Side-chain substitutions in a nanobody against a bacterial four-helix bundle protein

A lysine at the start of a helix, just where the chain emerges from a loop, marks the site considered here on a bacterial four-helix bundle protein. The binder is a nanobody (VHH). All complexes are modelled, and every binding outcome is a prediction drawn from those models rather than a measurement.

Target sequence: MSGNSVKDYKDLIVWQRGIVLVKRIYQLTQNFPAEEKFGLISQMRRAAVSIPSNIAEGQARHTTQQFIQFLSIAEGSIAELDTQLIVAVELGYCTKAESNDSFVLITELRKMLSTLRKKLSH

Starting nanobody sequence: QVQLQESGGGLVQAGGSLRLSCTTSGFTFSTYIGSWFRQAPGEEREFVGRINPSGSDTRYADSVKGRFTISRDNAKNTFYLQMNSLKTEDTAVYYCAAESSDSWPVYWGQGTQVTVSS

A model of the two together, with the target as the first chain:
């Protein structure tokens, strides 16, 4: 009961790593073509921000099932961002080397979210 | 076997210059993009710059534009980072990387320390 009622989501490692990923995506997309400002740049930044945002919202909810639901939404945003990053590389907006640390963070977050969701499920 | 090896790192005084080399083997470097990255203690790895296979097109991070120059010598399977007007914030481990648009892997060096003292 008490474990679900009040936790500061800022203490969650998965949230902290999500914030790092947001910073990497903003830095990476700064050099994308200006024509993508309202296209791929905007889409990637929104997907990136959605990850820690949904973790925080889920942790702040009153039930474990709601927390699981928001973690699942964050996992969806990770998959969206992963795809968008692959597209950016394929279009030549950044190289595989430039995107490497972002892909590593995406993999790390996917694992952390899956583990956390599994623990909460039973 | 594919290898990238950085060399030329060391201690240098602020305002000074240093030239890093990345020697490659085990693949046809002349068709690869060469890139430089750096990582300071406690920070995330940062893009420094890249050079296309022919050497005709270079790109740099804003923090190093005008001070750093990337070049390559395809006959020697080597590319370089010339660092001028060095600042203490340039202190980091510098890594080279190579990749091709037509193939799957990115190859990384092991890193060389650059320390800029005031």

Residues are numbered sequentially along each chain, not by an antibody scheme, and all substitutions are in the binder. In the starting design, Glu99 of the binder's CDR3 loop lies against target Thr95 and Lys96 and hydrogen-bonds to the backbone of target Lys96 and Ala97. The main chain of binder Ser100, Ser103 and Trp104 also hydrogen-bonds to that lysine. Binder Phe37, Phe47, Val106 and Trp108 cover the first turns of the helix, while binder Arg45 and Arg50 form salt bridges with target Asp101 and Glu98, respectively.

The first candidate has glutamine in place of both Glu99 and Trp104 in CDR3. Compared with the starting design, it is predicted to be by far the weaker binder. It has no reliable placement on the target, so the fate of the hydrogen bonds around target Lys96 and Ala97 cannot be followed. A charge and a large aromatic ring are removed together, and either loss could be responsible.

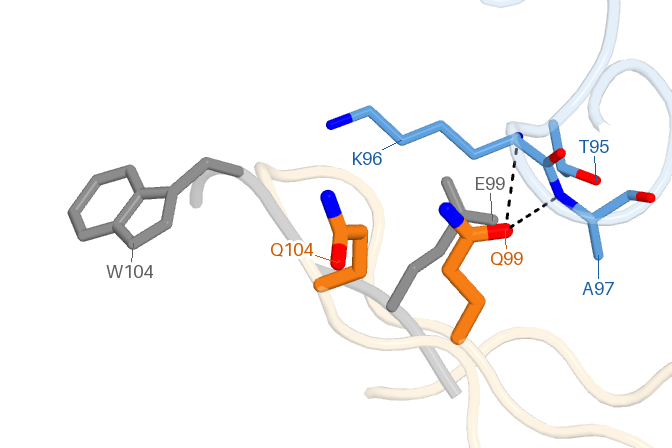
Glutamine in place of binder Glu99 and Trp104 near target Thr95, Lys96 and Ala97, with old side chains gray, new ones orange and target residues blue. These views use one predicted model apiece and draw its polar contacts as dashes; the text goes by what most predictions agree on, which may be fewer bonds.

With alanine in place of Glu99, the nanobody is expected to bind the target much less readily. Again the model settles on no trustworthy complex. A methyl side chain cannot make the glutamate's hydrogen bonds to the target backbone, which suggests that those bonds help to anchor CDR3.

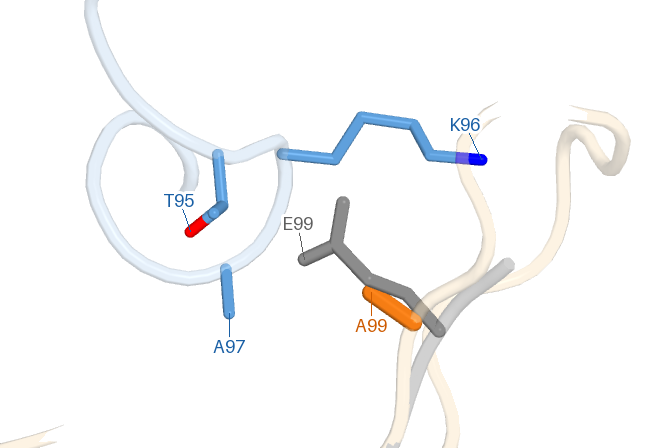
Alanine in place of binder Glu99, overlaid on the earlier design's pose, with target Thr95, Lys96 and Ala97.

On this prediction, serine in place of Ile33 in CDR1 would make binding about the same. The isoleucine only grazes target Thr95, and the serine keeps no lasting contact, so there seems to be little to lose. The starting design remains the best so far.

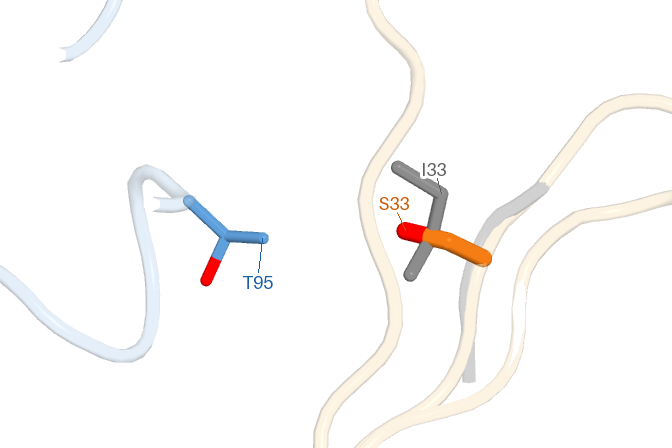
Serine in place of binder Ile33, with target Thr95.

For the candidate with glutamine in place of Glu99 and aspartate in place of Trp104, the modelled interaction loses a great deal of strength against the starting design. Both original residues hydrogen-bond to target Lys96, but the candidate's position is too uncertain to assign new contacts. An acid at binder position 104 apparently cannot make up for the missing glutamate and tryptophan.

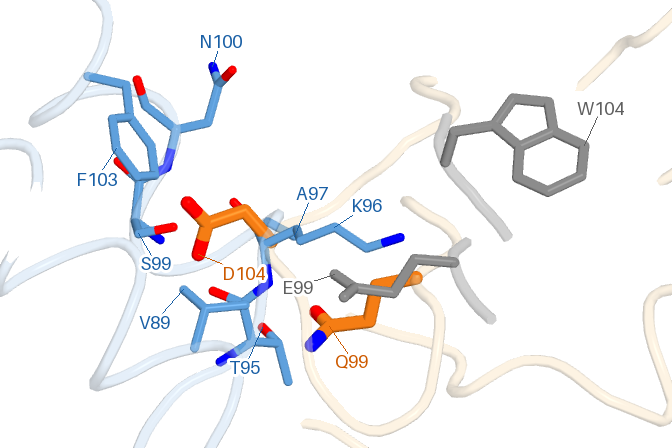
Glutamine in place of binder Glu99 and aspartate in place of Trp104, overlaid on the earlier pose, with target residues including Val89, Lys96, Ala97 and Phe103.

The calculations indicate that asparagine in place of Ser100 in CDR3 favors complex formation with the target. Both residues hydrogen-bond to target Lys96 through their main chain, so the contacts do not explain the gain, although an effect on loop shape is possible. This candidate becomes the best design so far.

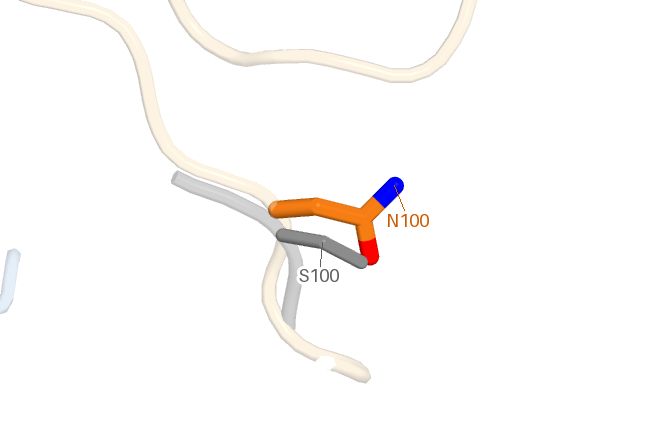
Asparagine in place of binder Ser100, with no target residue near enough to be drawn.

Introduced into the best design so far, tyrosine in place of Ile33 produces a large loss in predicted binding. In this background the isoleucine rests against target Thr95, whereas the tyrosine hardly meets it. Since the smaller serine is tolerated in the starting design, the bulk of the ring is a likelier cause than the reduced contact.

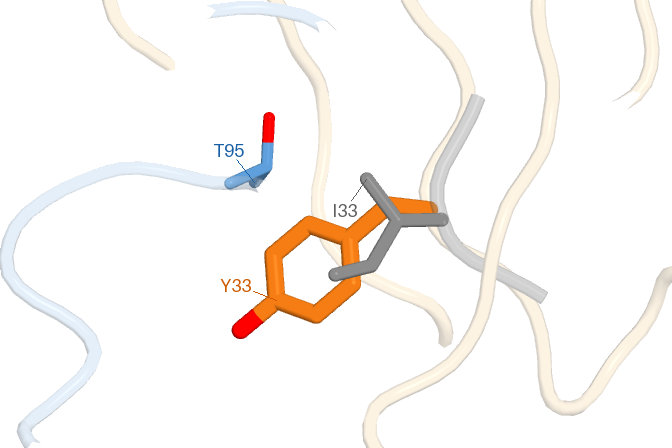
Tyrosine in place of binder Ile33, with target Thr95.

The next candidate has aspartate in place of Ser101 and glutamate in place of Pro105, both in CDR3. Against the best design so far, it is predicted to be the stronger binder. Neither original residue holds a stable contact with the target; the new aspartate brushes target Lys96, and the glutamate stays out of steady contact. Added negative charge near the lysine or release of the proline's constraint may help, but neither substitution can be credited alone. Both are carried forward.

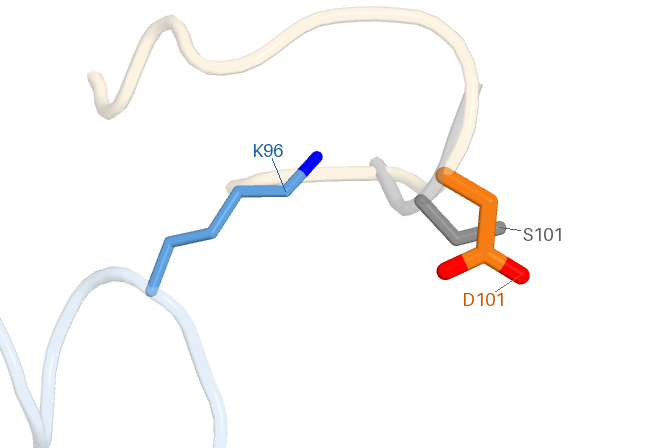
Aspartate in place of binder Ser101, with target Lys96.

With aspartate in place of Glu99, the computed interaction gains strength over the best design so far. The shorter acid gives up contact with target Thr95 and the hydrogen bond to the backbone of target Lys96. It keeps the bond to the backbone of target Ala97 and now lies against both that alanine and the lysine. Elsewhere, target Asn100 gains a contact with binder Val106 and a hydrogen bond with binder Trp108, which no longer rests on target Ala97, and binder Arg45 loses a main-chain hydrogen bond to target Arg24.

A carboxylate suits the start of a helix, where backbone NH groups are exposed, and a shorter side chain may let neighboring binder residues settle closer. Asp99 joins Asn100, Asp101 and Glu105 in the best design so far.

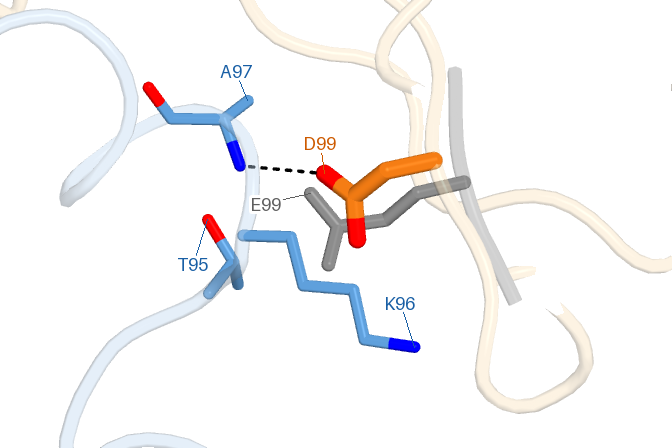
Aspartate in place of binder Glu99, with target Thr95, Lys96 and Ala97.

In the calculations, valine in place of binder Ala97, at the base of CDR3, strongly disfavors complex formation. The binder's alanine only skims the target's own Ala97, while the valine presses against it. More contact is no benefit here, perhaps because a branched side chain crowds a close-fitting spot.

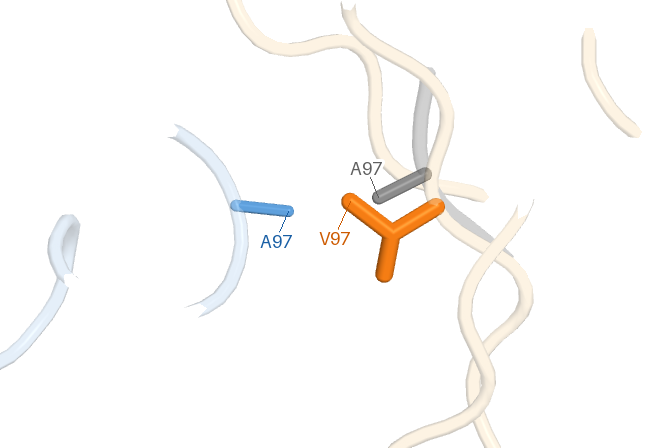
Valine in place of binder Ala97, with target Ala97.

Lysine in place of Arg59 in CDR2 produces essentially no net change in predicted binding. The arginine makes only glancing contact with target Asn31, whereas the lysine lies against it and hydrogen-bonds to its backbone. The new bond may do little more than replace one to water, and the substitution is not kept.

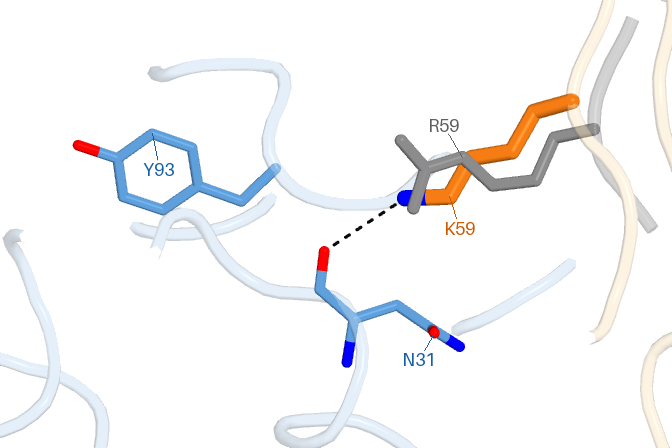
Lysine in place of binder Arg59, with target Asn31 and Tyr93.

The candidate with alanine in place of Asp99 and methionine in place of Val106, both in CDR3, is expected to be a much weaker binder than the best design so far. The methionine meets the same target residues as the valine (Lys96, Ala97 and Asn100), but the alanine scarcely reaches target Ala97 and loses the hydrogen bond to its backbone. Bonds from binder Asn100 and Ser103 to target Lys96, and from binder Trp108 to target Asn100, also disappear, and new contacts elsewhere do not compensate. The earlier single alanine substitution points to position 99 as the likely cause, though the methionine's share is unknown.

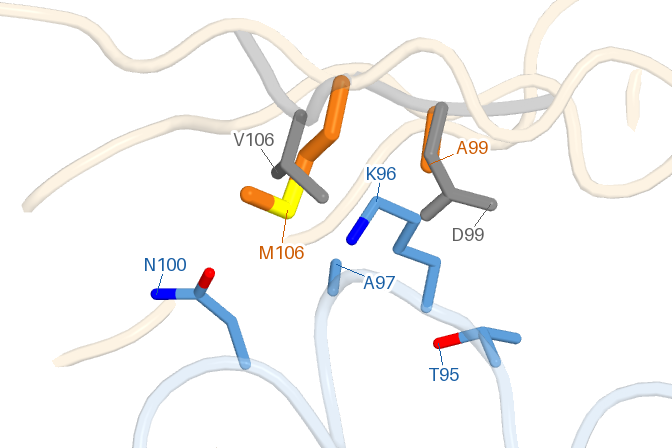
Alanine in place of binder Asp99 and methionine in place of Val106, with target Thr95, Lys96, Ala97 and Asn100.

Given threonine in place of Asp99, the nanobody is predicted to bind far less readily. Threonine still sits against target Lys96 and Ala97 but lacks the hydrogen bond to the backbone, and binder Val106 and Trp108 lose their respective packing and hydrogen bond with target Asn100. Filling the space with a neutral polar group appears to be insufficient.

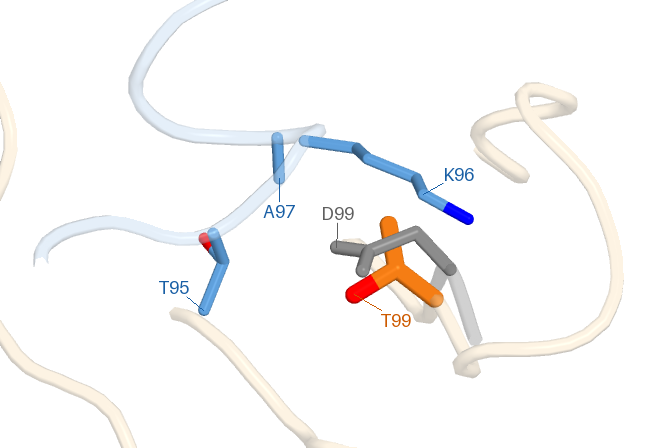
Threonine in place of binder Asp99, with target Thr95, Lys96 and Ala97.

By the model's estimate, arginine in place of Ser35 in CDR1, together with asparagine in place of Asp99, would make binding much weaker. Beforehand, the serine lightly touches target Ala97 and the aspartate bonds to its backbone; afterwards, no dependable arrangement emerges. Crowding by the long arginine and loss of the carboxylate are both plausible causes.

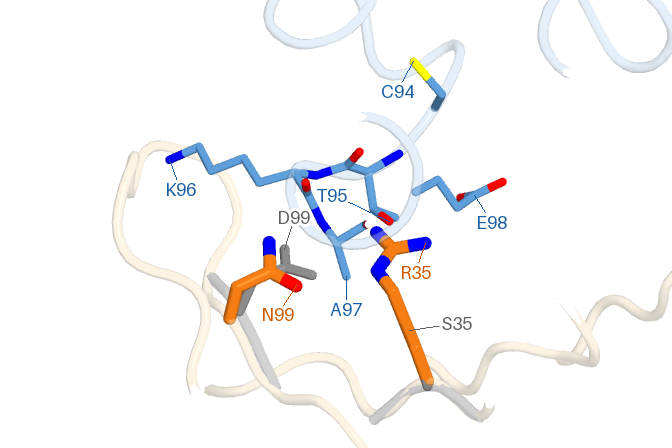
Arginine in place of binder Ser35 and asparagine in place of Asp99, overlaid on the earlier pose, with target Cys94 through Glu98.

With threonine in place of Asp102 in CDR3, the modelled interaction keeps roughly the strength of the best design so far. Either residue only grazes target Lys96, and binder Val106 loses its contact with target Asn100 at no evident cost. This particular acid seems dispensable, but the substitution is not carried forward.

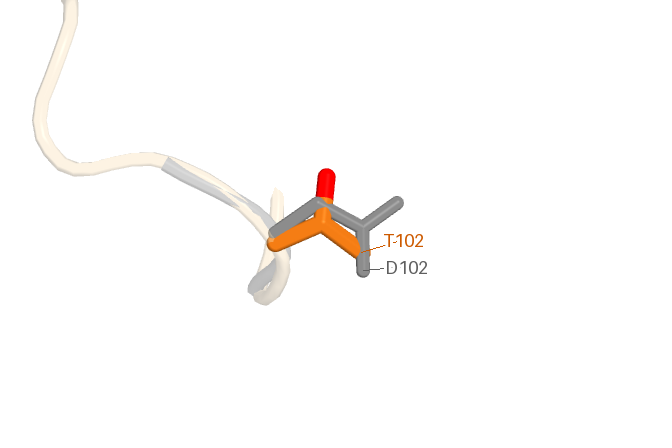
Threonine in place of binder Asp102, with no target residue near enough to be drawn.

The calculations indicate that proline in place of binder Asp101 disfavors complex formation. The main-chain hydrogen bond to target Lys96 survives. Binder Val106 parts from target Asn100, but it does so harmlessly in the preceding candidate, so a stiffened loop or the loss of charge near the lysine is a more likely explanation.

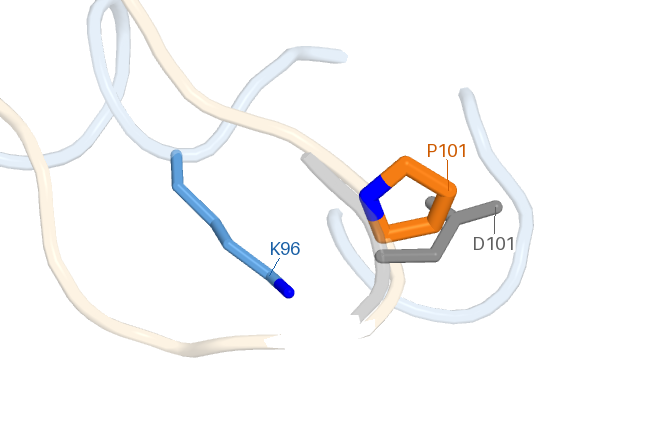
Proline in place of binder Asp101, with target Lys96.

Introduced into the best design so far, histidine in place of binder Ala97 produces a large loss in computed binding. The ring lies against target Ala97, which the alanine only brushes. Binder Asp99 shifts its packing from target Lys96 to Thr95 and gains a bond to the lysine's backbone, while binder Trp108 loses its hold on target Asn100. As with valine, added bulk seems to disturb the fit.

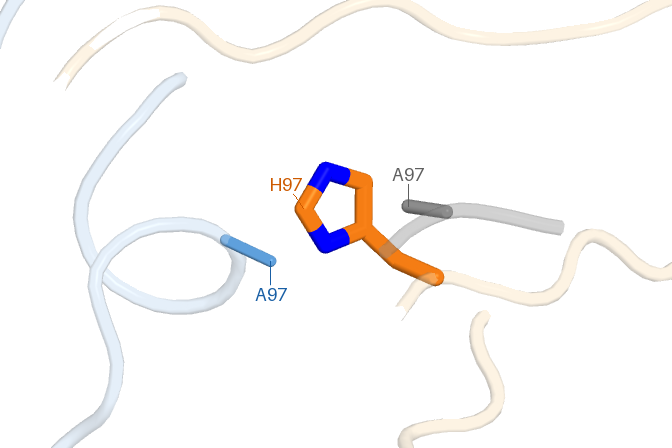
Histidine in place of binder Ala97, with target Ala97.

Compared with the best design so far, the candidate with alanine in place of Ser35 and aspartate in place of binder Asn100 is predicted to be the weaker binder. Position 35 loses its faint contact with target Ala97, position 100 keeps its main-chain bond to target Lys96, and binder arginines gain contacts elsewhere. These changes do not clearly account for the loss or assign it to either substitution.

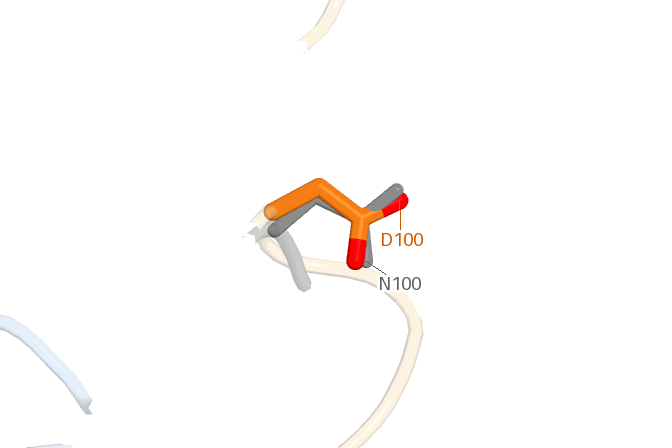
Aspartate in place of binder Asn100, with no target residue near enough to be drawn.

With leucine in place of Asp99, the nanobody is expected to bind the target much less readily. The model cannot position this candidate with confidence. Leucine branches much as aspartate does but cannot accept a hydrogen bond from the backbone of target Ala97, which suggests that shape alone is not enough.

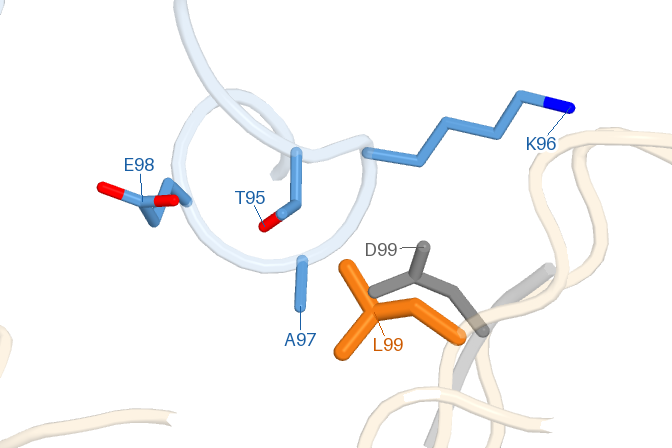
Leucine in place of binder Asp99, overlaid on the earlier pose, with target Thr95 through Glu98.

The best design overall has aspartate in place of Glu99, asparagine in place of Ser100, aspartate in place of Ser101 and glutamate in place of Pro105. It is predicted to bind far better than the starting design, and its interface is modelled with confidence.

Final nanobody sequence: QVQLQESGGGLVQAGGSLRLSCTTSGFTFSTYIGSWFRQAPGEEREFVGRINPSGSDTRYADSVKGRFTISRDNAKNTFYLQMNSLKTEDTAVYYCAADNDDSWEVYWGQGTQVTVSS

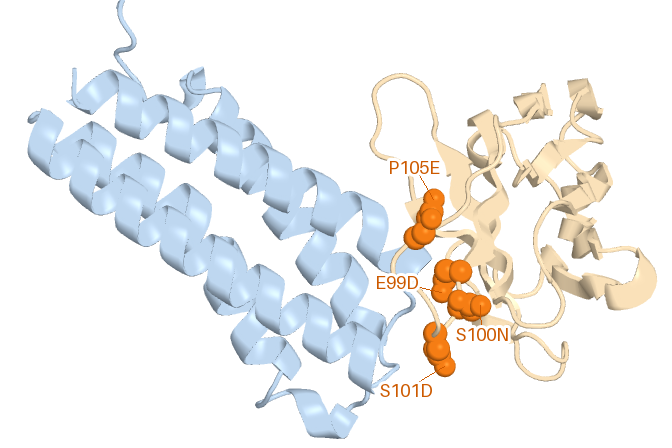
The whole final complex, with the target pale blue, the binder pale orange and side chains that differ from the start as orange spheres.

Above all, the predictions favor a carboxylate at binder position 99, hydrogen-bonded to the backbone at the start of the target helix, with aspartate preferred to glutamate. They also favor a CDR3 whose main chain engages target Lys96 from positions 100, 101 and 103, with asparagine at 100 and the jointly introduced acids at 101 and 105. Around this center, binder Trp104 lies against target Ile86, Val89, Lys96 and Phe103, and binder Phe37, Phe47, Val106 and Trp108 cover the helix at target Ala97, Glu98 and Asn100. Salt bridges join binder Glu44 to target Arg17 and Arg24, binder Arg45 to target Asp101, and binder Arg50 to target Glu98. These surrounding residues are never substituted alone, so their importance is inferred from the model. The predictions disfavor a neutral residue at binder position 99, side chains bulkier than alanine at 97, tyrosine at 33 and proline at 101.